Mutating a nanobody against a phage antirepressor KilAC domain

The surface covered by this nanobody was a patch of strand and loop, bordered by helices, that mixed aromatic, aliphatic and charged side chains. It belonged to a phage antirepressor KilAC domain-containing protein from Morganellaceae, and the sequence used may be just one domain of that protein.

Target: MKPHKSKHLNELATQKALCITDAAKSLQMKPKAIFSWLQGHDWIYRRIGGKSWVGYQDKIKQDLIKHKVTVVARNDGSEKLTEQVRITPKGLSKLSILVNATC

Starting nanobody: EVQLVESGGGLVQTGDSLRLSCAASGSISSFLEVAWFRQAPGKQRELVARVYSNGIKEYADFAKVRFTISRDTAKQTVYLQMSSLRPEDTAVYYCAVNKGGRHYWGQGTQVTVSS

Co-folded model of the target and the binder:
Amino acid sequence: MKPHKSKHLNELATQKALCITDAAKSLQMKPKAIFSWLQGHDWIYRRIGGKSWVGYQDKIKQDLIKHKVTVVARNDGSEKLTEQVRITPKGLSKLSILVNATC
Amino acid sequence: EVQLVESGGGLVQTGDSLRLSCAASGSISSFLEVAWFRQAPGKQRELVARVYSNGIKEYADFAKVRFTISRDTAKQTVYLQMSSLRPEDTAVYYCAVNKGGRHYWGQGTQVTVSS
């Protein structure tokens, strides 16, 4: 029985997913560059008729991307979903490796 | 490159039904999403309905009861069935698809609902 658990894994589990702009800061990339990279490598795409980004399903299943979802109630009792793409800690680590490898 | 051709628009009376068609030049099963939008004079373009590649559908509040989006993958065609039409549904209706992260739009078809 090992007496120590990996503190590194616990810290990764408690880290919050970053919006794409903050992920760019962490990677020392310009925001335009990270959006272009994510779009070009099938991590994100734009929803039709809107400016919002959506993560590809396989990237969500791999826990590389998640969405922050906000539900806004309307006056008629209906609901509207608002979504924002976030880069998970696992996604940020993988992205750091991948963007440096293409240099 | 995806080409989209809408058809089925026209002048109808309040309460009528109308089926819009959107013929696509490629396999619609490969699209990430397919949608119908509309734009009335003096208003911003708004979502009517969309369907994602996994079959999940989203409708605008005004469309939830009266409109149905569907796909026919054998004919590479997307449909919008509209019922109980009202004058406020008067607009140009656009078909749109997302293939590979790129958006493609048709030229639109006019729907006019008279009172």

All structures and effects on binding were computed, and none was tested by experiment. Numbering runs sequentially along each chain, without an antibody scheme. Every mutation was in the binder, and each step was made on the running best and compared with it.

Step 1, I56K in CDR2, was predicted to be beneficial. The starting design could not be placed reliably on the target, whereas the variant settled with K56 in a salt bridge to the target's E83. A positive charge, which isoleucine lacks, may have helped to orient the binder. The variant became the running best.

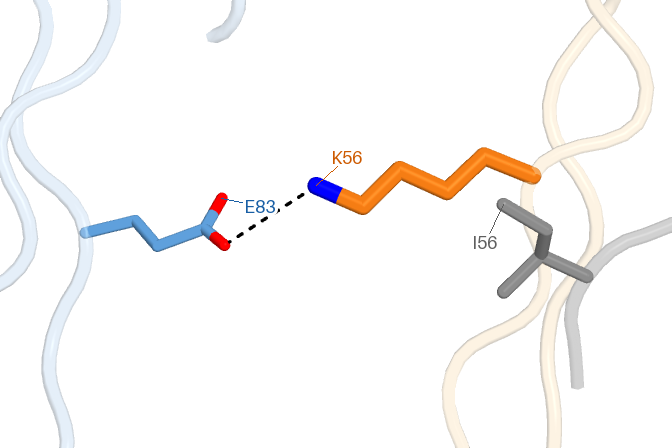
I56K beside the target's E83, with the old side chain gray, the new one orange and target residues blue. Throughout, dashed lines are the polar contacts of just the one model drawn; a bond that most other predictions lack is treated as absent in the text.

In step 2, L32V in CDR1 ranked about level and was not kept. Both side chains lay against the target's Y45 and Y56, suggesting that either aliphatic residue suited these rings. A new hydrogen bond from the binder's G101 backbone to that Y56 brought no clear advantage.

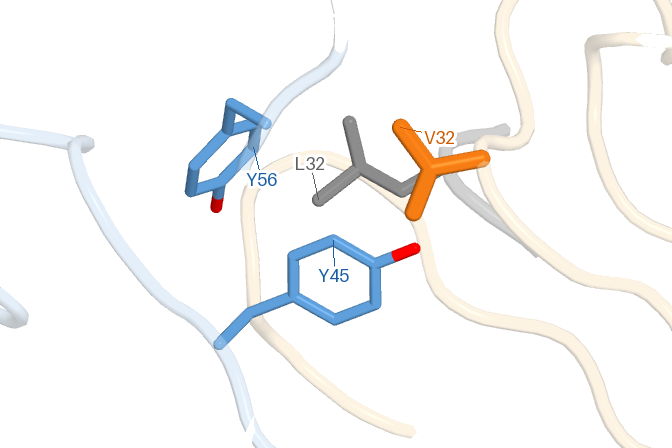
L32V with the target's Y45 and Y56.

Step 3 combined Y52D in CDR2 with V97A in CDR3, and predicted affinity rose. Y52 had hydrogen-bonded to the target's R47, while D52 made no lasting contact. The binder's E33 went from packing on that arginine to forming a salt bridge with it, although the binder's R50 lost a hydrogen bond to the target's I48 backbone. Position 97 only grazed I48 either way. The new charge pair may explain the gain, and both mutations were carried forward.

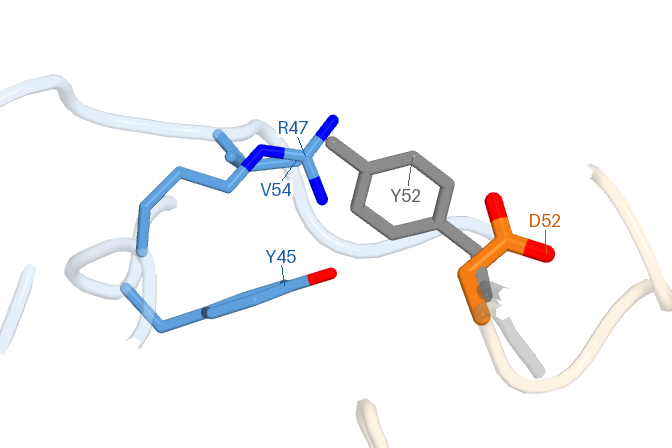
Y52D with the target's Y45, R47 and V54.

Step 4, the reversion A97V, was predicted to be neutral. Valine hardly reached the target's I48, just like alanine, and a salt bridge appearing between the binder's D61 and the target's R74 made no evident difference. A97 stayed, and the result pointed to Y52D as the likelier source of the previous gain.

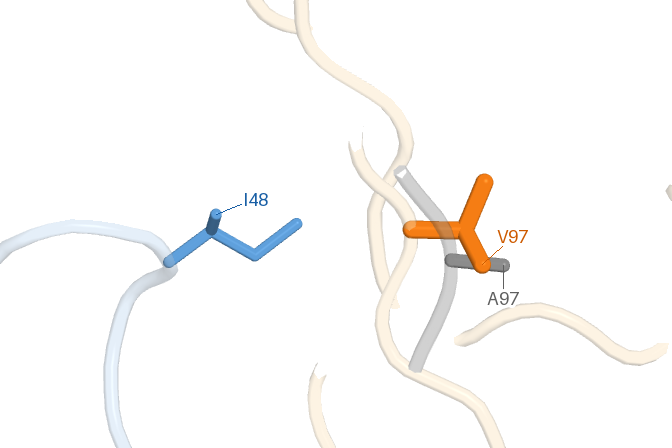
A97V near the target's I48.

With N98A in CDR3, step 5 came out ahead in the prediction. Asparagine had hydrogen-bonded to the target's R46 backbone and touched I48, whereas alanine packed against both Y45 and I48. The binder's E33 gained packing and a hydrogen bond with the target's Y45, and the G101 backbone bonded to the target's Y56, while the binder's W105 lost contact with the target's G49. A small nonpolar side chain probably let the hydrophobic patch sit more snugly. N98A joined the running best.

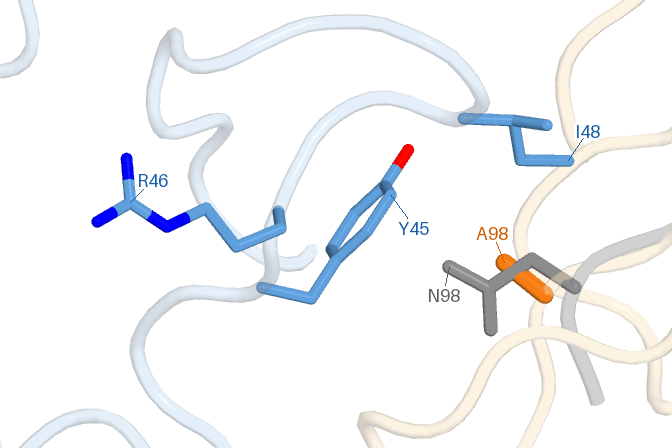
N98A with the target's Y45, R46 and I48.

Step 6, E33L + K56H, ranked far worse and was discarded. E33 in CDR1 had packed on the target's Y45 and I48, hydrogen-bonded to Y45 and the I48 backbone, and paired with R47. Leucine could supply none of the polar bonds, and the variant had no dependable pose. K56 by then only brushed the target's E83, making E33L the stronger suspect.

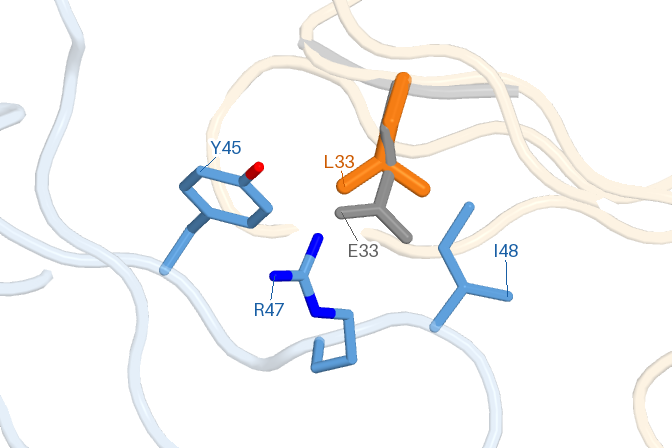
E33L laid onto the earlier pose, with the target's Y45, R47 and I48.

Step 7 tried A97V again, now alongside A98, and predicted affinity held steady. Both residues remained at the fringe of the target's I48, so alanine was retained.

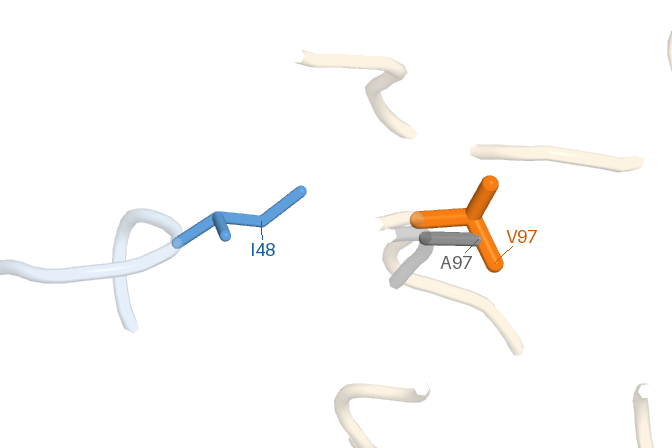
A97V and the target's I48.

G101I in CDR3, step 8, was predicted to be neutral. The glycine's backbone hydrogen bond to the target's Y56 gave way to isoleucine packing on Q39, and the binder's N54 gained a hydrogen bond to the target's K61. The exchange appeared to be even, and the mutation was not adopted here.

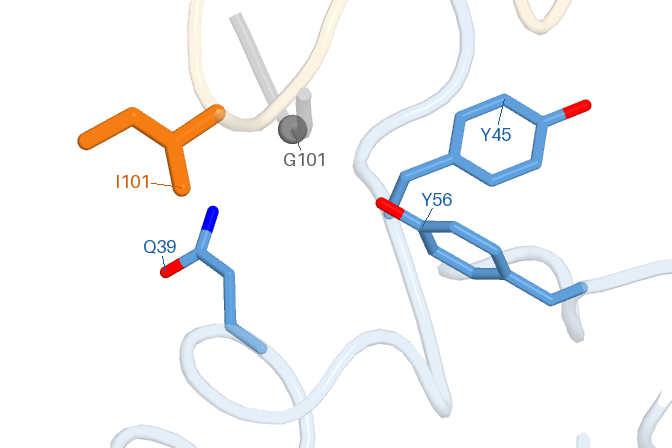
G101I with the target's Q39, Y45 and Y56.

Step 9 put A96W + G100F + H103Y into CDR3 and was predicted to be strongly deleterious. A96 had packed on the target's I48, G100 had skimmed Y56, and H103 had lain against R46 and I48 while bonding to the R46 backbone. With three larger aromatics, no reliable placement remained. Crowding was a plausible cause, though no one mutation could be blamed, and all were dropped.

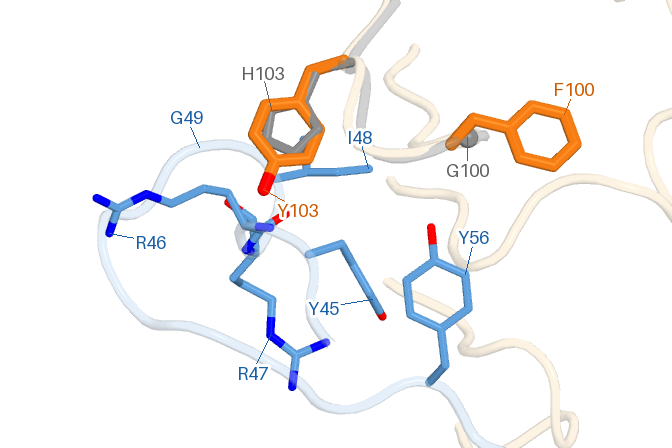
H103Y and G100F laid onto the earlier pose, with the target's Y45, R46, R47, I48, G49 and Y56.

In step 10, N54G in CDR2 ranked about the same and was set aside. Asparagine had packed on and hydrogen-bonded to the target's Q57, which glycine scarcely touched. The bond from the binder's G101 to the target's Y56 also disappeared. These contacts apparently contributed little.

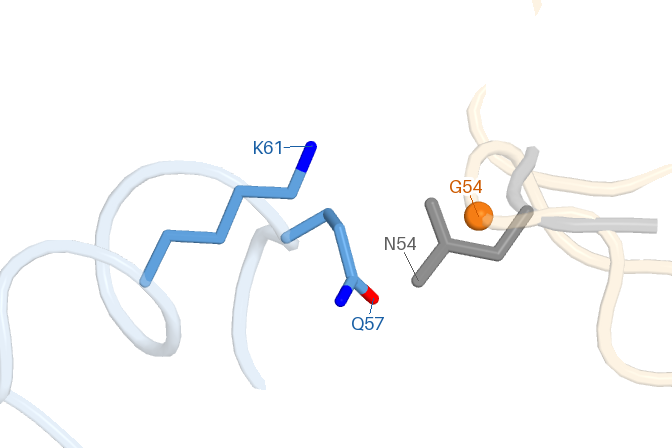
N54G with the target's Q57 and K61.

Step 11, R50Q + A97F, fell far behind in the prediction. R50 in CDR2 had packed on the target's R47 despite their like charges, and had regained its hydrogen bond to the I48 backbone. Glutamine made only glancing contact with either, and F97 still hardly reached I48. Lost arginine contacts or a poorly accommodated phenylalanine could have been responsible. Neither mutation was kept.

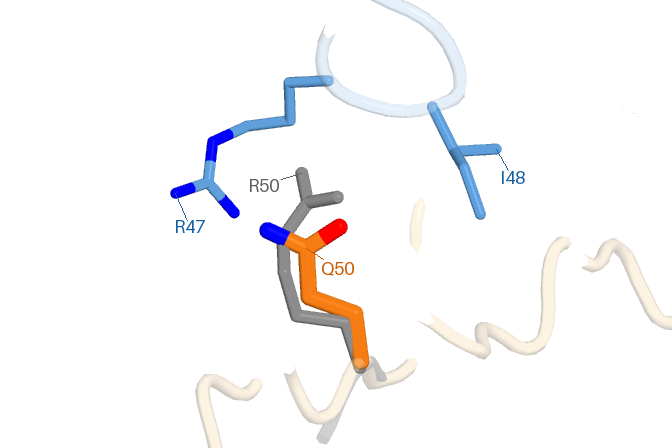
R50Q with the target's R47 and I48.

E33G, step 12, was predicted to diminish binding sharply. Removing the side chain removed the means of gripping the target's Y45, R47 and I48 together, and the model no longer found a convincing pose. This single mutation showed how much the prediction depended on E33, which stayed.

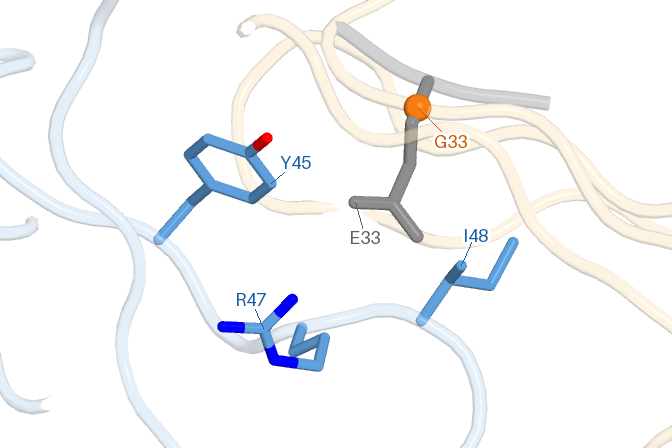
E33G with the target's Y45, R47 and I48.

Step 13 paired V34E in CDR1 with A97P and ranked far worse. Both original residues had barely met the target's I48, so lost contacts did not explain why the pose became uncertain. A charge or a proline at these probably inward-facing positions may have disturbed the nanobody's own fold. The pair was rejected.

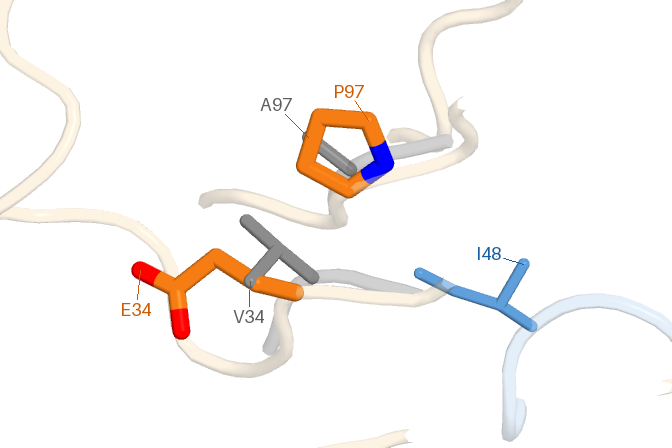
V34E + A97P laid onto the earlier pose, with the target's I48.

For N54D in step 14, predicted affinity was essentially unchanged. Aspartate still packed on the target's Q57 but traded the hydrogen bond for a salt bridge to K61. As with glycine, the position seemed tolerant, and N54 remained.

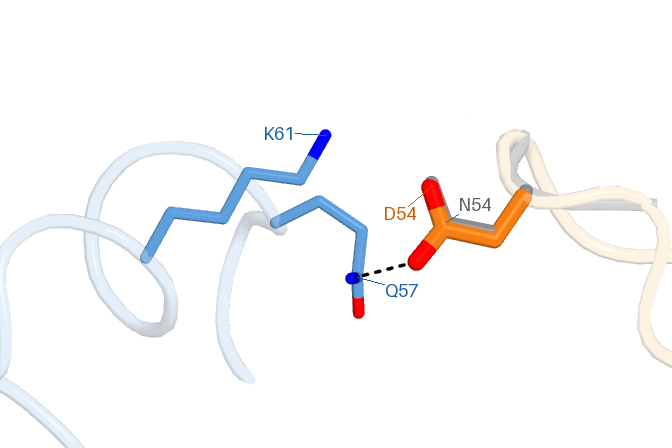
N54D with the target's Q57 and K61.

Step 15, E33I, was predicted to be severely deleterious and was abandoned. Isoleucine offered hydrophobic bulk for the target's Y45 and I48, yet no trustworthy pose emerged. Taken with leucine and glycine, this suggested that the site needed the carboxylate's hydrogen bonds and its pairing with the target's R47.

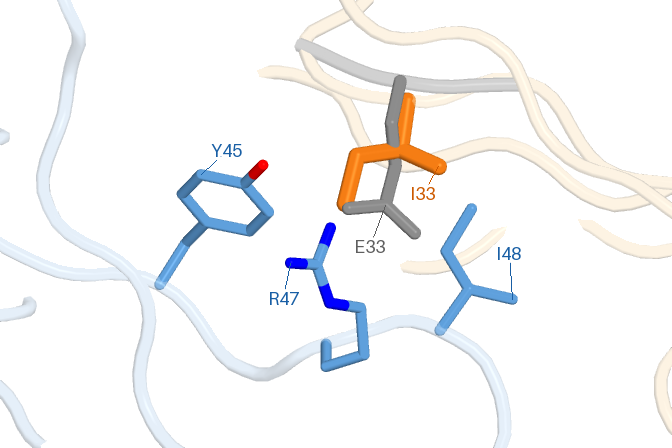
E33I laid onto the earlier pose, with the target's Y45, R47 and I48.

R50G + K56T + A96P, step 16, came out far behind in the prediction. It replaced the arginine that contacted the target's R47 and I48, the lysine near E83, and the alanine against I48, leaving the binder without a settled position. Lost contacts and backbone strain from proline were both possible causes. None of the three was carried forward.

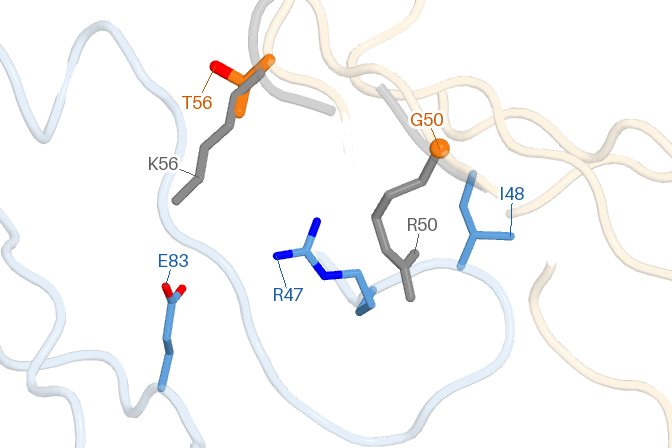
R50G and K56T laid onto the earlier pose, with the target's R47, I48 and E83.

Step 17, V34I + G100R + G101I, was predicted to boost binding. Where G100 had only skimmed the target's Y56, arginine formed a salt bridge with D42 and a hydrogen bond to the G40 backbone. I101 again exchanged a backbone bond to the target's Y56 for packing on Q39, and I34, like valine, stayed marginal to I48. Since G101I alone had been neutral, the arginine's reach to an acidic loop residue was an appealing explanation, but it was never tested alone. All three entered the running best.

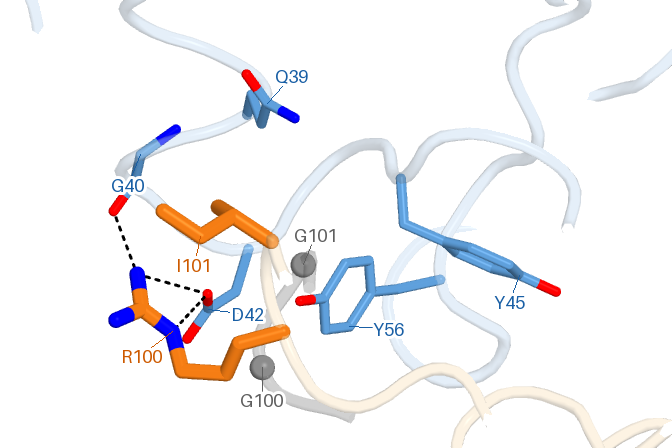
G100R and G101I with the target's Q39, G40, D42, Y45 and Y56.

In step 18, R50E ranked worse and was not kept. It turned a like-charge pairing with the target's R47 into a salt bridge, which looked favorable, but the arginine's packing on R47 was lost. That packing may have mattered more, or E50 may have competed with the binder's E33 for the same partner.

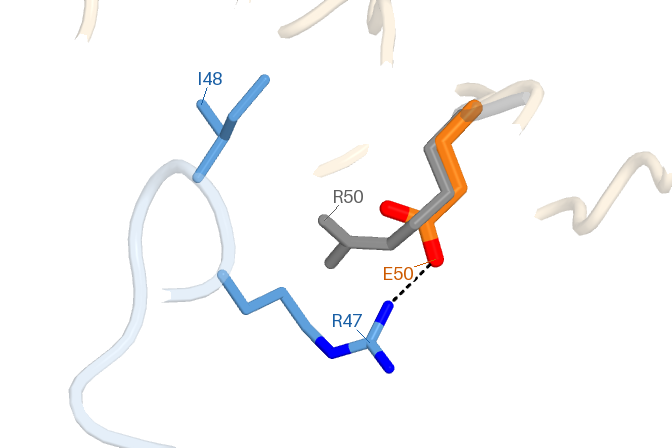
R50E with the target's R47 and I48.

The best design overall came from step 17 and carried V34I + Y52D + I56K + V97A + N98A + G100R + G101I. It ranked far better than the start, with a modeled interface of moderate confidence.

Final nanobody: EVQLVESGGGLVQTGDSLRLSCAASGSISSFLEIAWFRQAPGKQRELVARVDSNGKKEYADFAKVRFTISRDTAKQTVYLQMSSLRPEDTAVYYCAAAKRIRHYWGQGTQVTVSS

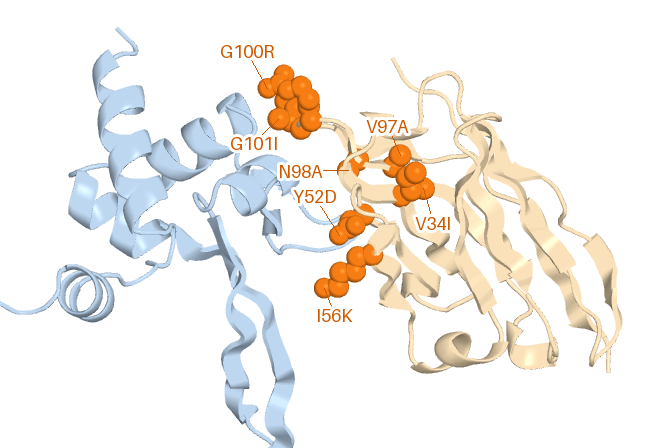
The whole final complex, with the target pale blue, the binder pale orange and side chains that differ from the start as orange spheres.

The predictions favored a binder built around the target's Y45, R47 and I48. Glutamate at binder position 33 engaged all three, and arginine at 50 was preferred despite its charge. The binder's F37, A96, A98, H103 and W105 surrounded I48, with small, nonpolar alanine favored over asparagine at 98, while an aliphatic residue at 32 covered the target's two tyrosines. At the edges, the favored designs had lysine at 56, although its salt bridge faded, and aspartate at 52. The best also had R100 and I101 facing the target's D42 and Q39. Position 54 tolerated glycine or aspartate, and 97 accepted alanine or valine. The predictions argued against replacing E33 or R50, against combinations that put several aromatics or a proline into CDR3, and against assuming that an added salt bridge improves a design.